The starting design is a nanobody (VHH) that sits against helices and an adjoining loop of 6-carboxy-5,6,7,8-tetrahydropterin synthase from Lactobacillales, using all three of its complementarity-determining regions (CDRs). All structures and binding changes described here are computed, not measured in the laboratory.

Target sequence: MGEERQYHTYKIKSYVNASHAMRWEDGEGKEHNHTWEIVCEIHSLNDHMIIFNDLENTIKDILNSFAGKFLNTLPYFKDINPTVENVTVWLFDLISPALREEQAKLIRIEVSESPTRAYCISVRDDE

Starting design: QLQLVESGGGLVQPGGSLRLSCEASGSVSYILLVAWYRQAPGKQRELVAWIAILGRTHYADSVKGRFTISRDNAKNTVYLQMNSLRPEDTAIYYCAATTGLRARLDEHWGKGTPVTVSS

Backbone model:
Amino acid sequence: MGEERQYHTYKIKSYVNASHAMRWEDGEGKEHNHTWEIVCEIHSLNDHMIIFNDLENTIKDILNSFAGKFLNTLPYFKDINPTVENVTVWLFDLISPALREEQAKLIRIEVSESPTRAYCISVRDDE
Amino acid sequence: QLQLVESGGGLVQPGGSLRLSCEASGSVSYILLVAWYRQAPGKQRELVAWIAILGRTHYADSVKGRFTISRDNAKNTVYLQMNSLRPEDTAIYYCAATTGLRARLDEHWGKGTPVTVSS
Repeated sequence: MGEERQYHTYKIKSYVNASHAMRWEDGEGKEHNHTWEIVCEIHSLNDHMIIFNDLENTIKDILNSFAGKFLNTLPYFKDINPTVENVTVWLFDLISPALREEQAKLIRIEVSESPTRAYCISVRDDE
Repeated sequence: QLQLVESGGGLVQPGGSLRLSCEASGSVSYILLVAWYRQAPGKQRELVAWIAILGRTHYADSVKGRFTISRDNAKNTVYLQMNSLRPEDTAIYYCAATTGLRARLDEHWGKGTPVTVSS
């Protein structure tokens, strides 16, 4: 009851190259390549000790599955513009369950296509 | 291997309803997204709706408000409830699943279920 509760997290920063185009009422815009920065904040479930490399490899394997691809061709983005907001939501959906297999919870993801802006999703444990 | 079996198609009058089912079987690590597509004769296959592994949904503009996608994880089944059907909804409806983690994304398709909305 009186003890200070600490929250211990892992933070992993990753990069992936992928291209996208915005769709307008008058057609699809020009394909542009970006280096996407993805920052994941990860909490260990049930006090399970996790090796940093295992988390990094899990995230890297996911990012490698689409590295160098035109995001608009992926099923998720056939009818949704791959904005930084929608890419962040998509990456959360890919990374979160993969980390659960590692006994880890993705509690925050930040995605940037430029150095000045990020879109973020945060969740909390139901402790 | 993953298999997808669609069911629930048929003939219905305009304004009627149908519920399509997509039952998944076989062995895969994850089904990340299940989508319904449709293809009318002489037309390109088009996205109707999808549901992602964490429950997020998306609908094509042409079906918003009339169709609802949902999932029963206990039965490994995704449903498409189609209400207020119109002749323009006549098509073969296909279920597709995006699977795979750690190496690459794969897409698996069912054989389709025909839906006819006749005036």

Residues are numbered sequentially along each chain, not by an antibody scheme. The binder's CDR2 spans target loop residues Y76, D79 and I80 and the helix running from V89 to P97. CDR1 touches the same loop and helix, while CDR3 reaches target D61, S65 and E102. Each variant makes one replacement in the working design, meaning the best design so far, and is compared with it.

I53R replaces a CDR2 isoleucine that rests on target P97. In the prediction, this variant seems to bind less strongly than the working design, and it is set aside. It cannot be placed reliably on the target. A long, charged side chain is probably a poor substitute for a compact hydrophobic one against the proline ring.

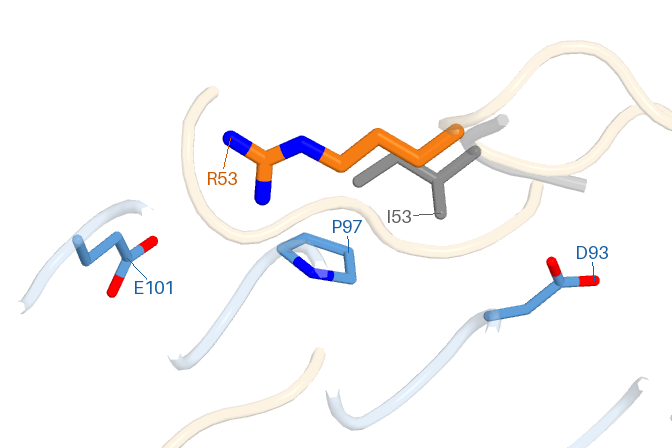
I53R with target D93, P97 and E101; close-ups show the old side chain in gray, the new one in orange and target residues in blue. Here and below, any dashes link polar atoms that lie close in one sampled model; only those that persist from model to model count as bonds in the text.

H58A removes a CDR2 histidine that hydrogen-bonds to target D79 and lies against both D79 and I80. Relative to the working design, predicted affinity is lowered. The variant's position is uncertain, but alanine can neither supply that side-chain hydrogen bond nor fill the ring's space, and either loss could matter.

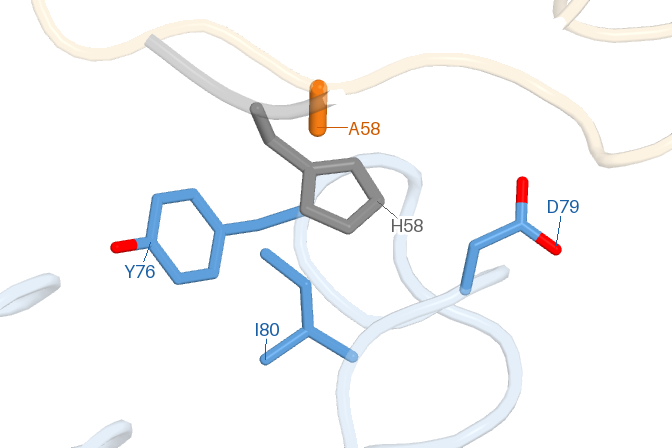
H58A with target Y76, D79 and I80.

Binder W50, also in CDR2, covers target Y76 and I80. Were the binder to take on W50T, the expected result would be a loss of binding. No dependable complex emerges. Threonine likely offers too little nonpolar surface to cover this hydrophobic patch as the broad indole ring does.

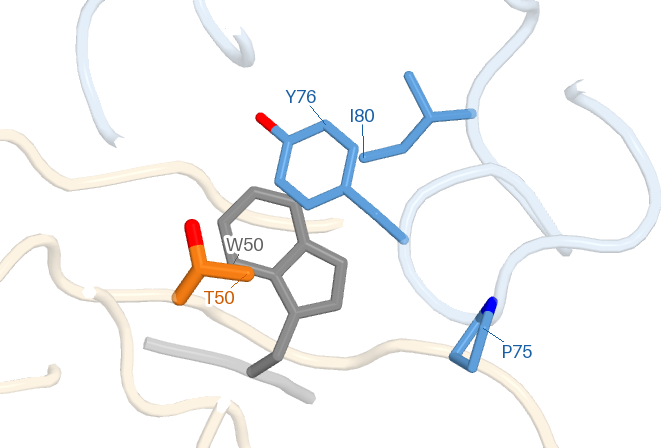
W50T with target P75, Y76 and I80.

L105F puts an aromatic ring in place of a CDR3 leucine that contacts target S65. With this replacement, modelled binding suffers. The new contacts cannot be assigned with confidence, though the larger, stiffer phenylalanine may fit less well against the helix.

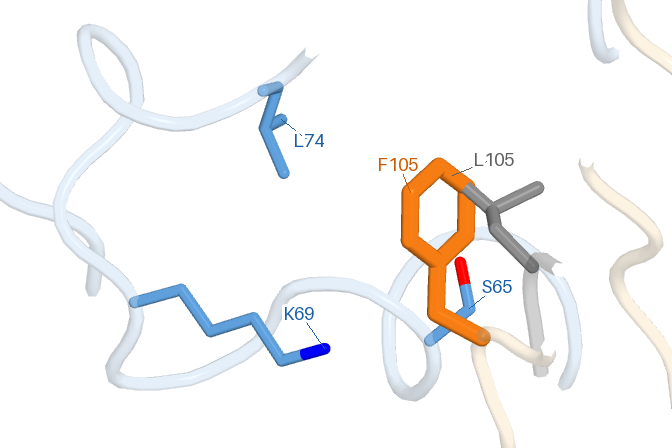
L105F with target S65, K69 and L74.

L33G strips the side chain from a CDR1 leucine that leans on target Y76. The modelled variant appears to bind less strongly than the working design. It has no well-defined placement, plausibly because glycine both gives up the hydrophobic contact and makes the binder's backbone more flexible.

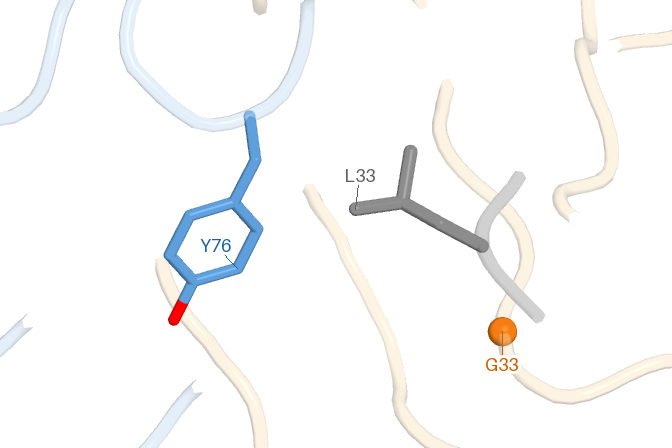
L33G with target Y76.

Consider L101T, at a CDR3 position with no persistent target contact. Predicted affinity is neither clearly raised nor lowered, and the working design keeps its leucine. Threonine makes no lasting contact either, which suggests that this side chain contributes little in the current arrangement.

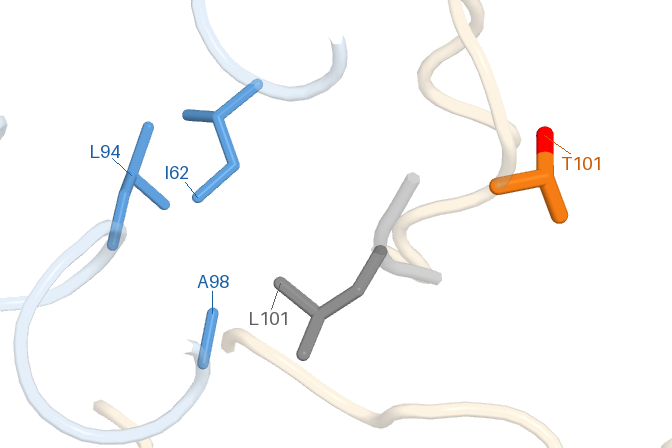
L101T with target I62, L94 and A98.

Binder R102, in CDR3, lies against target D61 and forms a salt bridge with target E102. Adopting R102P would bring a predicted loss of binding. The bound arrangement becomes uncertain. Proline removes a positive charge beside acidic target residues and restricts the loop's backbone, and this variant cannot separate the two effects.

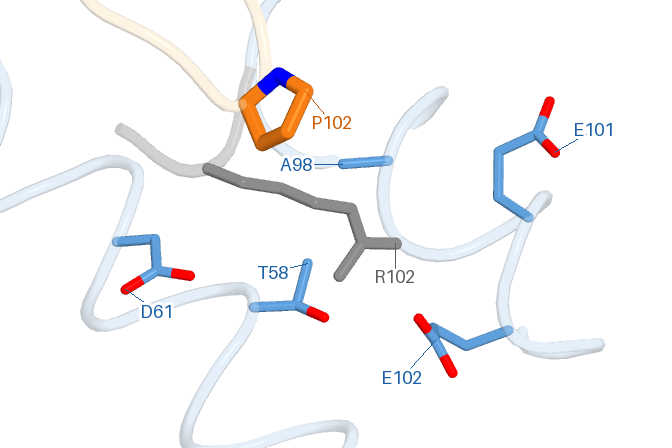
R102P with target T58, D61, A98, E101 and E102.

Y30L replaces a CDR1 tyrosine that touches target P97 and hydrogen-bonds to its backbone. Here, computed binding is essentially unaffected, and the tyrosine stays. Leucine still rests on P97 but lacks the hydrogen bond, so that bond appears to be dispensable.

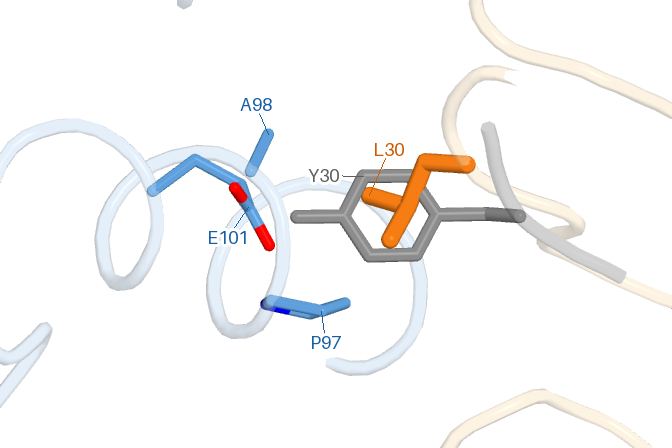
Y30L with target P97, A98 and E101.

L54W enlarges a CDR2 leucine that sits against target F92. It seems from the prediction that this variant binds less strongly than the working design. Its placement is unreliable. Although an aromatic partner can suit phenylalanine, tryptophan may be too bulky to lie so close to this helix.

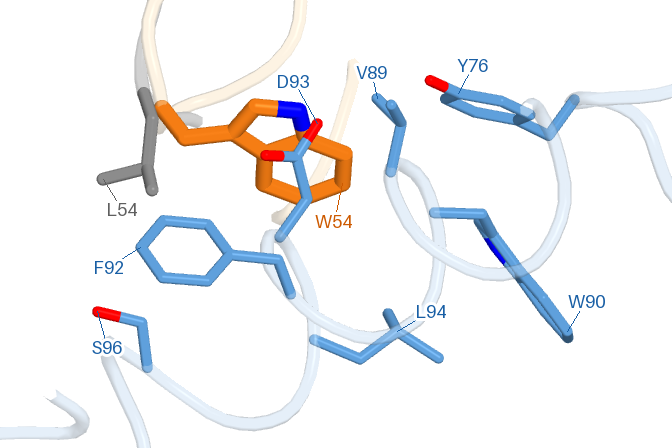
L54W, laid onto the working design's pose, with nearby target residues including F92, D93, L94 and S96.

E107I exchanges a CDR3 glutamate that only grazes target P75 for a branched hydrophobic residue. Compared with the working design, expected affinity is lowered. No trustworthy bound structure results, and the faint original contact does not explain the loss.

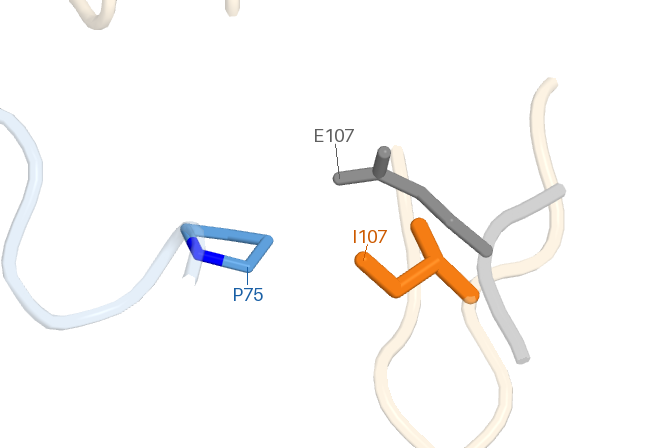
E107I with target P75.

R102H substitutes histidine for the binder arginine that contacts target D61 and pairs with target E102. Were the binder to carry it, the computed result would be weaker binding. The variant does not settle convincingly on the target. Histidine is shorter and mostly uncharged but lacks proline's backbone restriction, so lost charge or reach is a plausible cause common to both replacements.

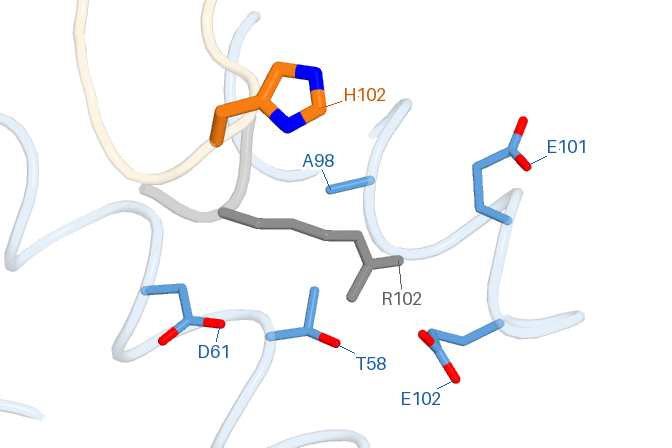
R102H, laid onto the working design's pose, with target T58, D61, A98, E101 and E102.

A103S adds a hydroxyl to a CDR3 alanine that brushes target D61 and S65. With this replacement, predicted binding improves, and the variant takes over from the starting sequence as the working design. The serine itself only skims S65. Elsewhere, binder L101 now rests on target L94 and binder E107 on target P75, while binder Y30 loses both its hydrogen bond and its packing with target P97. The benefit may come from a shift in how the loops sit, since the serine's own contact does not account for it.

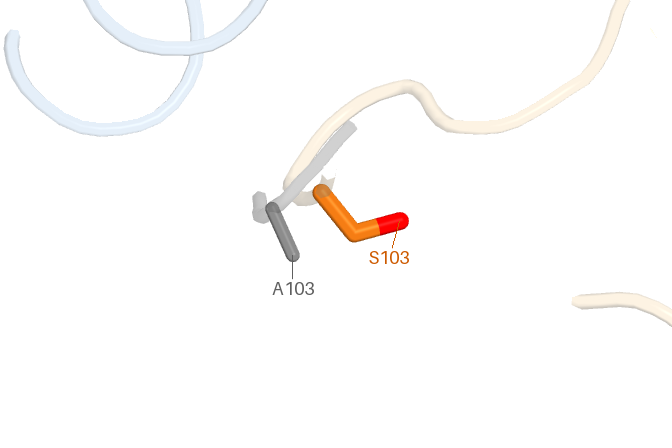
A103S, with no target residue close enough to be drawn.

R102S shortens the CDR3 arginine, which in the new working design touches target T58 and forms salt bridges with target E101 and E102. The modelled variant seems to bind far less strongly, so arginine is retained. No clear binding position is found. Like proline and histidine, serine lacks a long, positively charged side chain, which supports the inference that this acidic part of the target favors one.

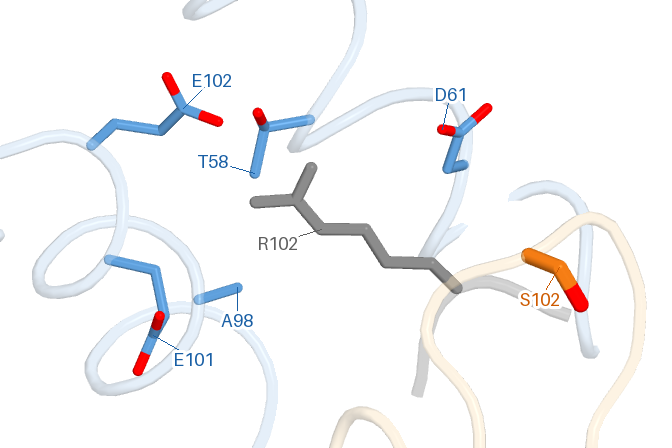
R102S with target T58, D61, A98, E101 and E102.

Consider G100I, which gives a branched side chain to a CDR3 glycine that scarcely reaches target S65. Predicted affinity is raised by a large margin, and this variant becomes the working design. The isoleucine lies against target I62 and S65, and binder S103 gains a hydrogen bond to target D61. Binder L101 loses contact with target L94 and A98, as does binder R102 with target T58. Isoleucine probably fills space that glycine leaves empty, burying nonpolar surface, and it may also steady the loop.

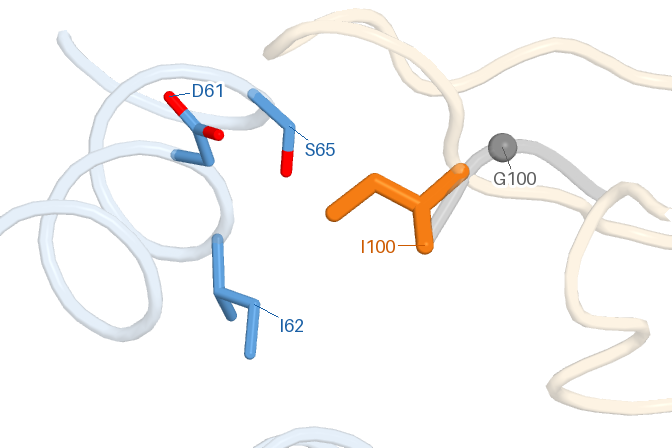
G100I with target D61, I62 and S65.

Binder L32, in CDR1, contacts target L94. Were the binder to take on L32V, the expected result would be an improvement in binding, and the replacement is carried forward. Valine keeps the contact with target L94, which binder I100 now touches too. The shorter side chain may leave room for both binder residues to fit around the same leucine.

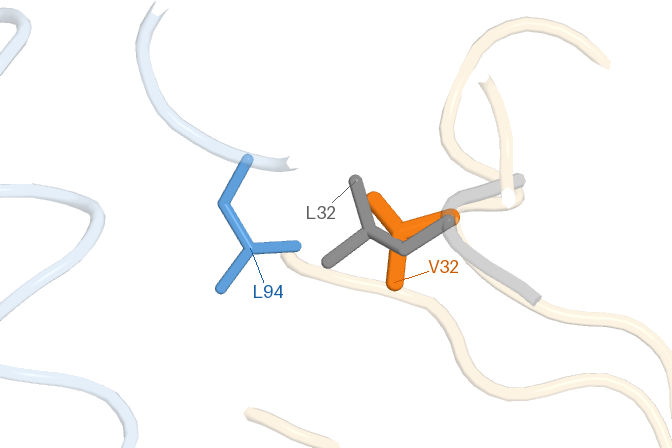
L32V with target L94.

The best design overall combines A103S, G100I and L32V. It is predicted to bind far better than the starting design, and its interface is modelled with confidence.

Final design: QLQLVESGGGLVQPGGSLRLSCEASGSVSYIVLVAWYRQAPGKQRELVAWIAILGRTHYADSVKGRFTISRDNAKNTVYLQMNSLRPEDTAIYYCAATTILRSRLDEHWGKGTPVTVSS

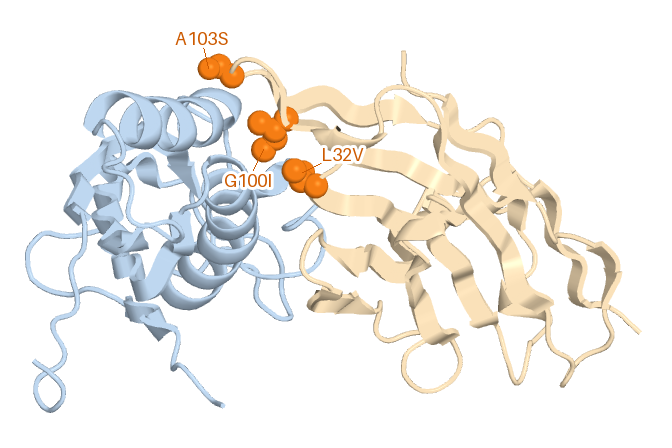
The whole final complex, with the target in pale blue, the binder in pale orange and the side chains that differ from the start as orange spheres.

Against this target, the predictions favor a closely fitted hydrophobic interface supported by polar contacts. On the target loop, they favor a broad aromatic at binder position 50 over Y76 and I80, leucine at 33 against Y76, and histidine at 58 bonded to D79, which binder framework residue L47 also touches. Along the neighboring helix, they favor the binder's aliphatic I53, L54 and V32 against target P97, F92 and L94, respectively. Binder R56 adds a salt bridge to target D93, although no variant tests it.

In CDR3, the predictions favor isoleucine at 100 against target S65 and L94, serine at 103 within bonding reach of target D61, and leucine at 105 against target S65. Arginine is preferred at binder position 102 to every alternative tried, though it is not among the final design's modelled contacts. The changes to avoid, by these predictions, are shrinking binder L33, W50 or H58, putting arginine at 53, placing bulky aromatics at 54 or 105, and exchanging E107 for isoleucine.